# Editing a minibinder against a Paracoccaceae ATP-binding protein

Target ATP-binding protein: MRDSFSVTFLASETEARERVCAVAQRLRRAGIATERAGEIELTLAEAVNNVVEHAYAGAAPGPVRLCCDLDGRRLGVRICDLGLALPEGRPPRGKAADLSCPRADLPEGGFGWFLIRAFASSVRYDRCRGRNVLALRFDL

Starting binder: MERREQTVRARKFRRGGRDYFLVVIRETVTDDDGNVRTYRLELEKFFASIFSGLKIIRARWREV

Backbone model:
């Protein structure tokens, strides 16, 4: 079964959290396992935080749109905004902790991108005509 | 040369009326002699604010 939906919200804590949670609930209603829906919810929360932190930094919250395409095998999510471009023109690679070294037991900054890349099978970024699109794909 | 493999899992849970995520990272390191060691890091993350990100509120590390 294929399901396509989108939501637009301001880049604020309350709206972002509510919309991300609603996506996860919709995945569960579509039969996605609770644990996988939770992984996707965390990934979307990290991704939206990154967009808001960078795209509208120092400014009033701007619009964010989540465009979701769900089928039985995959979920595609595009996160669209009208803010500033990513500094390097691409998503950071993120920093994974070296777990074999005990003194590195707490991750520092950049960990959100590590998690996004860990749970998403594809991470793409495009900017065109003042619009940013971060495209994530999840195998279900 | 060491080989490293990581797996990452996460789940949502509620505590005190608030939502959290438990993230579990496992790393398996195979050294040049073929010895295998496995490490586990558990992180609890709280979605506090969009501008401050998801905060790590607890971390536990161990060798398995």
């Amino acid at each position: 079964m294929r399901d396509s939906f989108s939501v637009t919200f301001l880049a604020s804590e309350t709206e972002a959290r509510e919309r991300v949670c609603a996506v996860a609930q919709r995945l569960r209603r579509a039969g996605i396992a609770t644990e996988r829906a939770g992984e996707i919810e965390l990934t979307l929360a990290e991704a939206v935080n990154n967009v808001v932190e960078h795209a509208y930094a120092g400014a009033a919250p701007g619009p964010v749109r989540l465009c979701c395409d769900l089928d039985g095998r995959r979920l595609g999510v595009r996160i669209c905004d009208l803010g500033l471009a990513l500094p390097e023109g691409r998503p950071p690679r993120g920093k994974a902790a070296d777990l074999s070294c005990p003194r590195a037991d707490l991750p520092e900054g950049g960990f959100g991108w590590f998690l996004i890349r860990a749970f998403a099978s594809s991470v793409r970024y495009d900017r065109c005509r003042g619009r940013n699109v971060l495209a994530l794909r999840f195998d279900l | 040369m060491e080989r490293r493999e990581q797996t990452v899992r996460a789940r949502k849970f509620r505590r005190g009326g608030r939502d959290y995520f438990l993230v579990v990272i496992r790393e398996t390191v195979t050294d040049d002699d073929g010895n295998v060691r496995t490490y586990r890091l558990e992180l609890e993350k709280f979605f506090a604010s969009i501008f401050s990100g998801l905060k790590i509120i607890r971390a536990r590390w161990r060798e398995v």

All structures here are predictions, and effects on binding are computed from them rather than measured.

## Arg9→Lys, Tyr39→Leu, Lys45→Leu

Binder Arg9 grazes target Glu35 and Glu39, Tyr39 rests on target Leu99 and Ser100, and Lys45 pairs with target Glu46. What do these edits do?

Predicted affinity decreases. Lys9 remains peripheral and Leu39 keeps the tyrosine's partners, but Leu45 gives up the salt bridge and only brushes target Leu115, a possible cost.

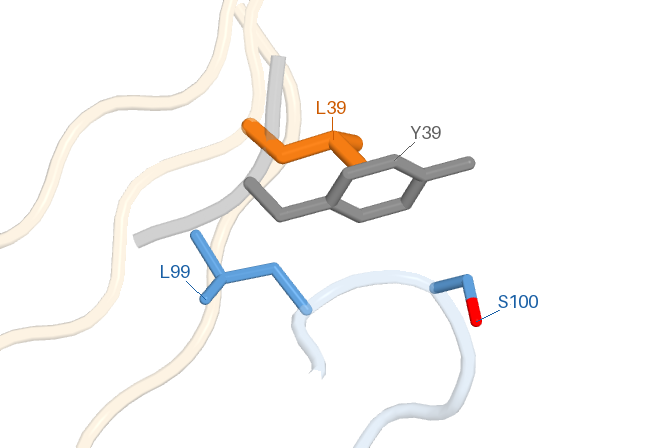
Tyr39→Leu beside target Leu99 and Ser100, with the old side chain gray, the new one orange and target residues blue. Here and below, any dashes link polar atoms that lie close in one sampled model; the description keeps to bonds found in a majority of the models.

## Glu27→Gln, Lys45→Ile, Lys55→Arg

Binder Glu27 hydrogen-bonds to the target's backbone near Asp98, a like charge. Lys45 bridges to target Glu46, while Lys55 has no steady partner. How does exchanging them play out?

Predicted affinity increases, and this variant becomes the parent. Gln27 bonds to the backbone of target Ala97 and Leu99, probably with less repulsion from Asp98. Ile45 makes only light contact and Arg55 none that lasts, so the old salt bridge appears dispensable here.

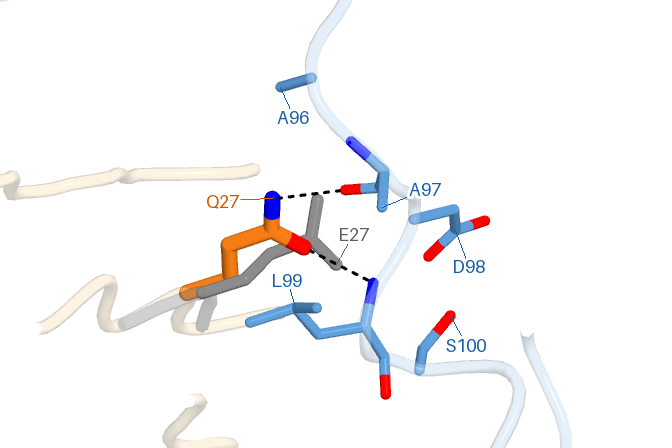
Glu27→Gln beside target Ala97, Asp98 and Leu99.

## Arg4→Ile, Ile50→Tyr, Ile56→Asn

Binder Arg4 bonds with target Asp98 and Ser100, Ile50 meets target Glu13, Ala16 and Asn49, and Ile56 touches target Phe111. What follows from replacing them?

Predicted affinity decreases sharply. Ile4 and Asn56 lose contact, and Tyr50 just grazes target Glu13. The missing salt bridge and lost helix packing may both contribute.

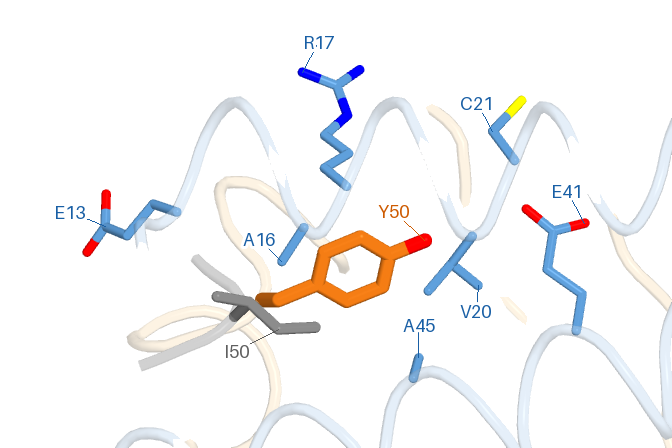
Ile50→Tyr near target Glu13, Ala16 and Arg17.

## Arg4→Ser, Ile25→Val, Ile56→Leu

Binder Arg4 pairs with target Asp98, Ile25 lies against target Leu99 and Phe114, and Ile56 meets target Phe111. Do serine, valine and leucine suit these sites?

The variant's predicted affinity decreases. Val25 keeps the same partners and Leu56 only skims target Pro107. Ser4, short and uncharged, cannot replace the salt bridge, a likely cause.

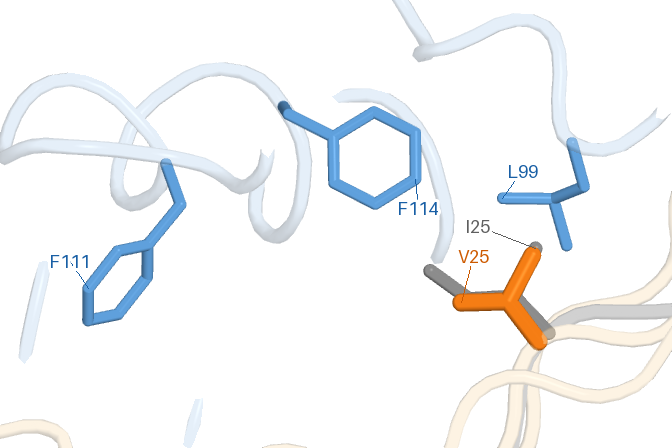
Ile25→Val with target Leu99, Phe111 and Phe114.

## Arg9→Glu, Arg11→Tyr, Gln27→Met

Binder Arg9 now bridges to target Glu35 and Glu39, Arg11 brushes Glu35, and Gln27 bonds to the target's loop backbone. What if their chemistry changes?

Predicted affinity decreases steeply, and no reliable complex emerges. Glu9 would face like charges, and methionine lacks glutamine's hydrogen-bonding amide; either could matter.

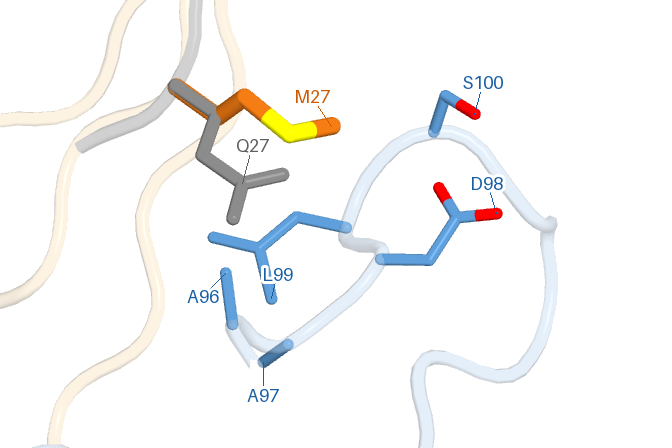
Gln27→Met with the target loop from Ala96 to Ser100.

## Val8→Tyr, Arg9→Lys, Arg40→Leu

Binder Val8 sits against target Phe114, Ala118 and Phe119, Arg9 pairs with target Glu35 and Glu39, and Arg40 skims target Leu99. Does a ring help alongside the other edits?

Predicted affinity holds about steady. Tyr8 keeps valine's partners, Leu40 stays marginal, and Lys9 loses the salt bridges, suggesting they are not essential.

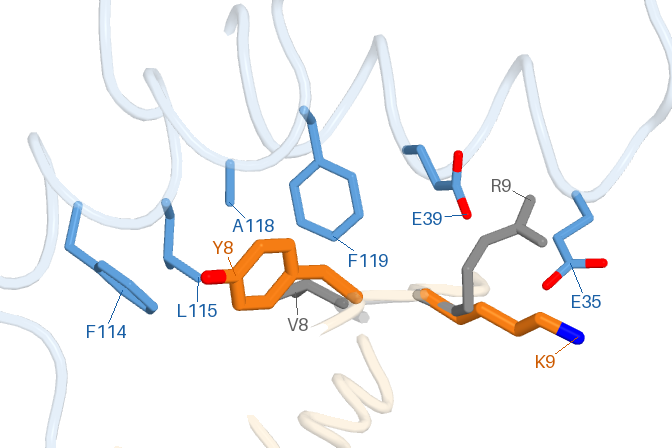
Val8→Tyr and Arg9→Lys near target Glu35, Glu39, Phe114 and Phe119.

## Leu41→Glu, Phe51→Tyr, Leu54→Met

Binder Leu41 touches target Leu99, Phe51 meets target Ser12, Glu13 and Val52, and Leu54 contacts target Glu46 and Phe111. How does the interface respond?

There is little change in predicted affinity. Binder Glu41 gains a salt bridge to target Arg103 and Met54 also reaches target Leu115, while Tyr51 loses most contact. Gains and losses may cancel.

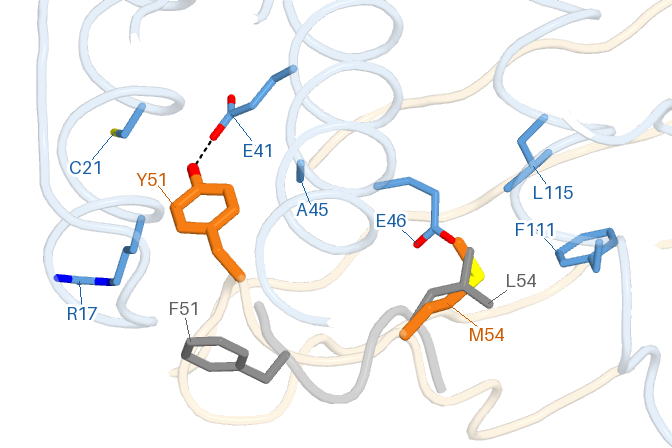
Phe51→Tyr and Leu54→Met near target Arg17, Glu46 and Phe111, with the old binder laid onto the new pose.

## Arg9→Glu, Ile25→Lys, Ala59→Ile

Binder Arg9 faces target Glu35 and Glu39, Ile25 meets target Leu99 and Phe114, and Ala59 touches target Leu106. Can these sites take new charges and bulk?

Predicted affinity decreases greatly, with no dependable placement for the binder. Repulsion at Glu9 is again plausible, though Lys25 would also bring charge into a hydrophobic patch.

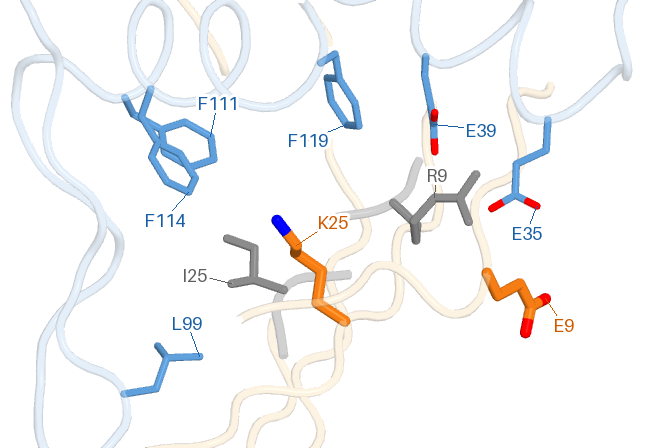
Ile25→Lys and Arg9→Glu near target Glu35, Glu39, Leu99 and Phe114, with the variant laid onto the parent's pose.

## Val23→Leu, Gly53→Tyr, Trp61→Tyr

Binder Val23 grazes target Leu42 and Leu115, and Gly53's backbone bonds to target Asn49. Trp61 bonds to target Leu99's backbone and covers Pro102. What does this combination bring?

A large decrease in predicted affinity follows. Leu23 gains hydrophobic contacts, but Tyr53 loses the bond to Asn49 and Tyr61 leaves Pro102. The binder's loop may need glycine's flexibility.

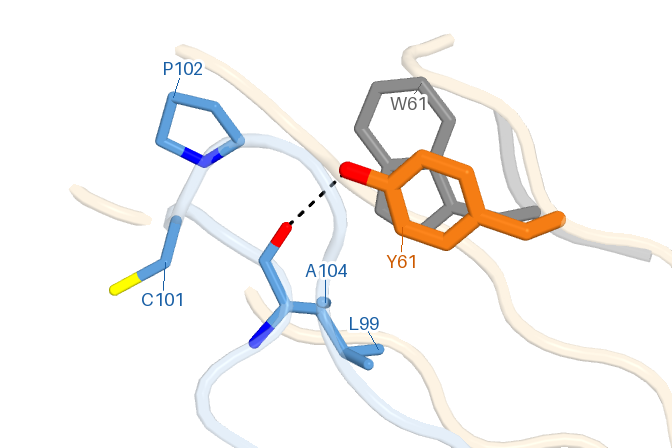
Trp61→Tyr near target Leu99, Cys101 and Pro102.

## Val29→Ile, Ile56→Asp, Trp61→Arg

Binder Val29 brushes target Ser100, Ile56 touches target Phe111, and Trp61 engages target Leu99 and Pro102. What happens when two hydrophobic residues become charged?

Predicted affinity increases, making this the new parent. Arg61 keeps tryptophan's partners and adds a hydrogen bond to target Cys101's backbone, plausibly because its long side chain ends in several donors. Ile29 stays peripheral and Asp56 has no steady contact, so Ile56's packing seems expendable.

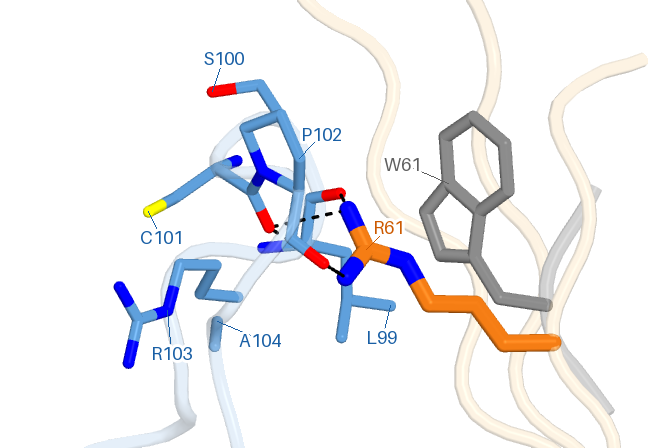
Trp61→Arg beside target Leu99, Cys101 and Pro102.

## Phe21→Leu, Ile50→Thr, Ser52→Thr

Binder Phe21 covers target Gly38, Glu41 and Leu42, Ile50 rests on target Ala45 and Glu46, and Ser52 skims target Glu13 and Glu53. Is trimming the first two tolerated?

Predicted affinity decreases heavily. Thr52 settles against target Glu13, but Leu21 retains only Leu42 and Thr50 only a backbone bond to target Asn49. Reduced coverage of the target's helix is a likely reason.

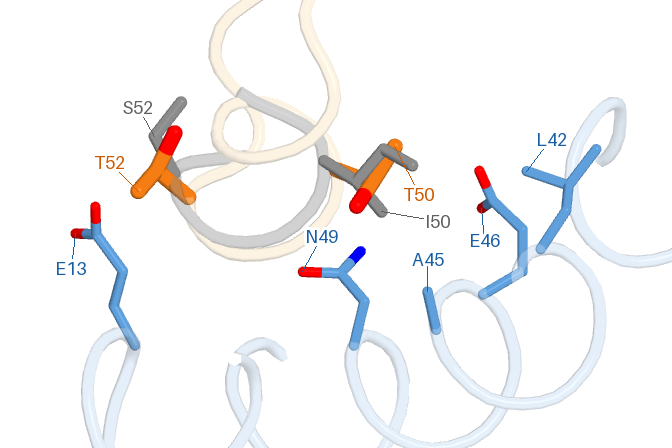
Ile50→Thr and Ser52→Thr near target Glu13, Ala45 and Asn49.

## Val24→Thr, Arg40→Glu, Arg60→Lys

Binder Val24 and Arg60 have no steady partners, and Arg40 grazes target Leu99. Do these positions matter?

Predicted affinity is essentially unchanged. The replacements remain just as detached, which probably explains the tolerance, although binder Arg9 loses its salt bridges.

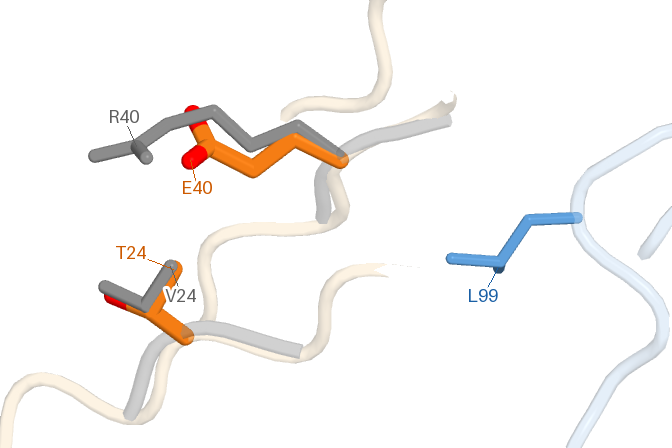
Arg40→Glu and Val24→Thr, with target Leu99.

## Arg18→Glu, Arg40→Glu, Phe46→Leu

Binder Arg18 and Phe46 make no lasting target contact, and Arg40 lightly meets target Leu99. Will reversing two charges register?

The variant about matches the parent in predicted affinity. No replacement gains a partner, so the charges presumably lie too far out to count.

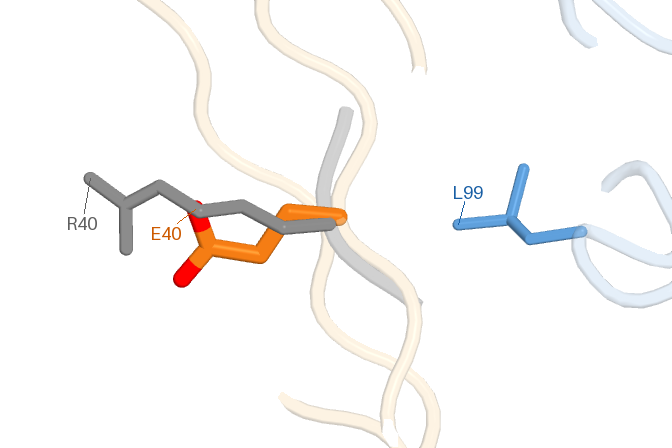
Arg40→Glu near target Leu99.

## Lys12→Arg, Ile50→Leu, Gly53→Arg

Binder Lys12 pairs with target Glu41, Ile50 lies against target Ala45 and Glu46, and Gly53's backbone bonds to target Glu53. How do these substitutions fare?

Predicted affinity decreases. Arg12 keeps the bridge but approaches the like-charged target Arg28, Leu50 trades target Glu46 for Leu42, and Arg53 keeps its backbone bond. Repulsion, altered packing or a stiffer loop could be responsible.

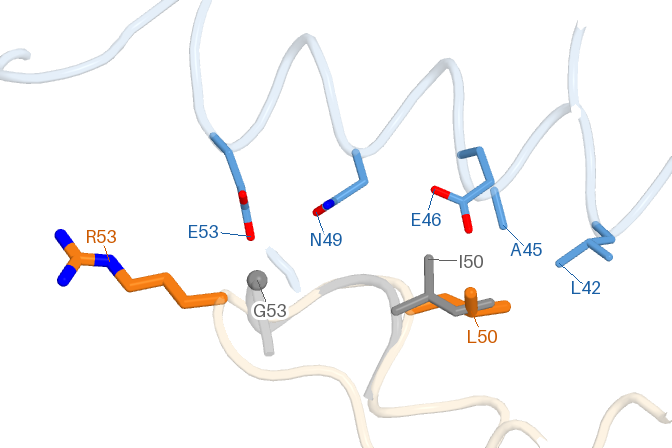
Ile50→Leu and Gly53→Arg near target Leu42, Ala45 and Glu53.

## Gln27→Arg, Leu43→Phe, Arg61→Asp

Binder Gln27 and Arg61 hydrogen-bond to the target's loop backbone, while Leu43 touches target Leu106 and Phe111. What does rearranging the charges do?

The result is a decrease in predicted affinity. Arg27 loses the backbone bonds, Asp61 detaches, and Phe43 keeps only Phe111. A looser hold on the loop probably contributes.

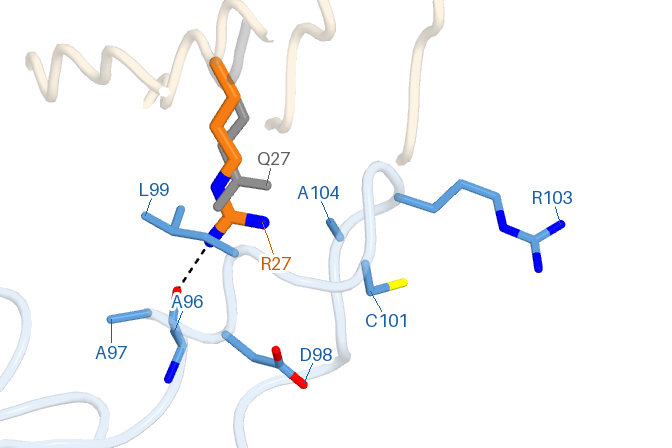
Gln27→Arg near target Ala97, Asp98 and Leu99.

## Gln6→Phe, Val8→Trp, Leu43→Tyr

Binder Gln6 meets target Phe114, Val8 meets target Ala118 and Phe119, and Leu43 meets target Leu106 and Phe111. Do more aromatic rings suit this hydrophobic surface?

Predicted affinity decreases by a wide margin. Phe6 loses contact, though Trp8 adds Phe114 and Tyr43 keeps its partners. Backbone-involving bonds at binder Gln27 and Gly53 are also lost, so the bulk may unsettle the fit.

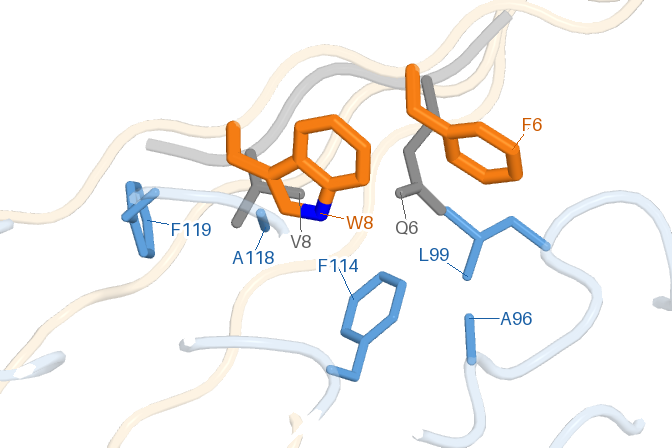
Val8→Trp and Gln6→Phe near target Phe114, Ala118 and Phe119.

## Arg40→Leu, Phe47→Tyr, Phe51→Leu

Binder Arg40 skims target Leu99, Phe47 touches target Arg17 and Cys21, and Phe51 spreads over target Glu13, Ala16, Arg17, Val20 and Ala45. Does the helix need these phenylalanines?

Predicted affinity stays roughly level. Tyr47 hydrogen-bonds to target Glu41, Leu51 keeps broad contact, and Leu40 remains marginal. These sites seem to accept related side chains.

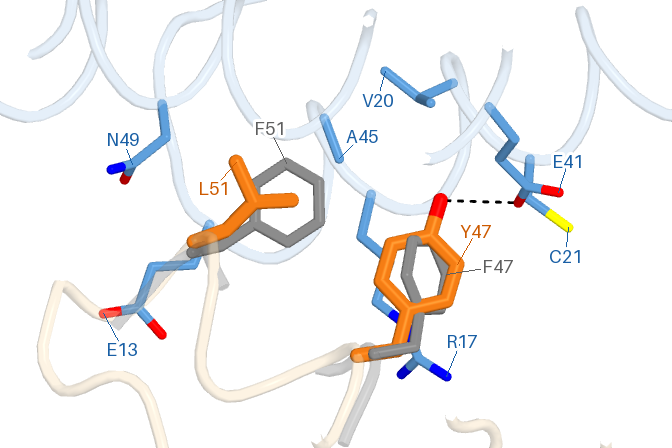
Phe51→Leu and Phe47→Tyr near target Glu13, Arg17 and Glu41.

## Arg4→Met, Leu43→Asn, Ile45→Asn

Binder Arg4 pairs with target Asp98, Leu43 contacts target Leu106 and Phe111, and Ile45 also meets Phe111. Can neutral replacements serve?

Here predicted affinity decreases. Met4 and Asn45 lose contact, and Asn43 keeps only Leu106. Small polar amides likely suit Phe111 poorly, and the salt bridge is gone again.

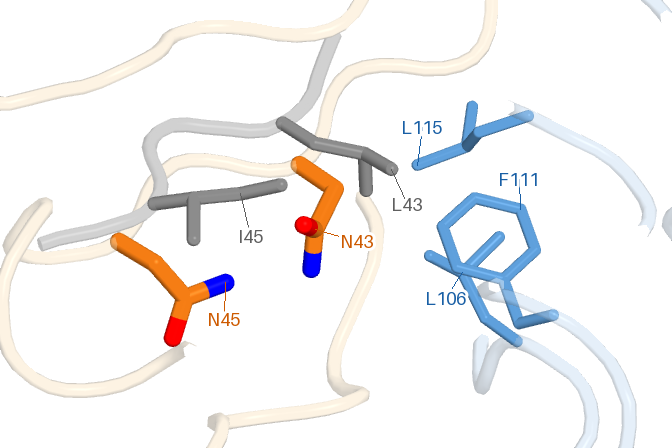
Leu43→Asn and Ile45→Asn near target Leu106, Phe111 and Leu115.

## Arg4→Tyr, Ala10→Ile, Arg61→Met

Binder Arg4 pairs with target Asp98, Ala10 touches target Glu39 and Phe119, and Arg61 bonds to the backbone of target Leu99 and Cys101. Could packing substitute for polar contacts?

Predicted affinity decreases drastically. Tyr4 detaches, Ile10 gains packing but loses a backbone bond to Glu39, and Met61 touches the loop without bonding to it. The added packing apparently cannot repay those losses.

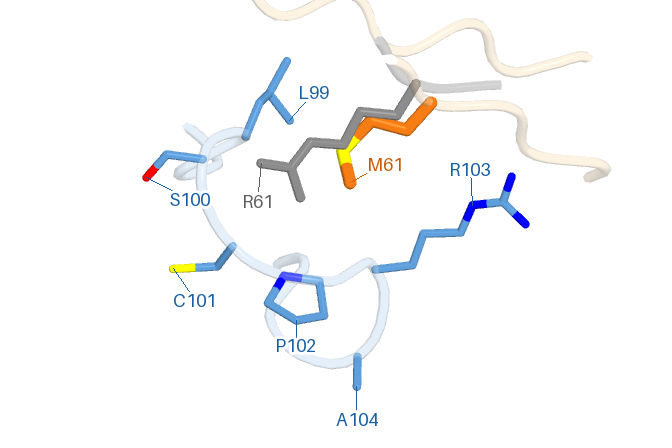
Arg61→Met near target Leu99, Cys101 and Pro102.

## The resulting design

The best design carries Glu27→Gln, Val29→Ile, Lys45→Ile, Lys55→Arg, Ile56→Asp and Trp61→Arg. Its modelled interface is confident, and its predicted affinity is far above the starting binder's.

Final binder: MERREQTVRARKFRRGGRDYFLVVIRQTITDDDGNVRTYRLELEIFFASIFSGLRDIRARRREV

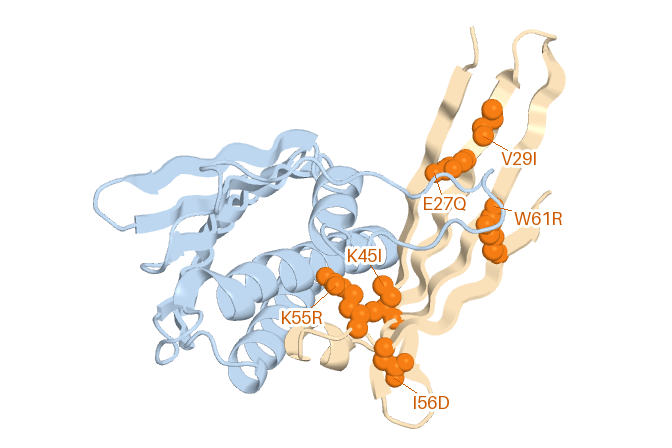
The final complex, with the target pale blue, the binder pale orange and side chains differing from the start as orange spheres.

## What the predictions favor

Because edits came in groups, these preferences are inferences. Along the target's Ala97–Pro102 loop, the predictions favor hydrogen-bond donors: binder Gln27 and Arg61 for the backbone, and Arg4 for Asp98. Every variant replacing Arg4 has lower predicted affinity.

The target's Leu106, Phe111, Phe114 and Phe119 suit moderate hydrophobic side chains, such as binder Val8, Ile25, Leu43 and Ile45. Along the target's helices, the predictions favor binder Phe21, Ile50 and Gly53, with some latitude at 47 and 51. Binder Arg9, Lys12 and Arg55 complement the target's glutamates, while peripheral position 40 tolerates varied chemistry.

The predictions argue against acids at binder positions 9, 27 and 61, small polar residues facing target Phe111 from 43 and 45, and several added rings around the hydrophobic patch.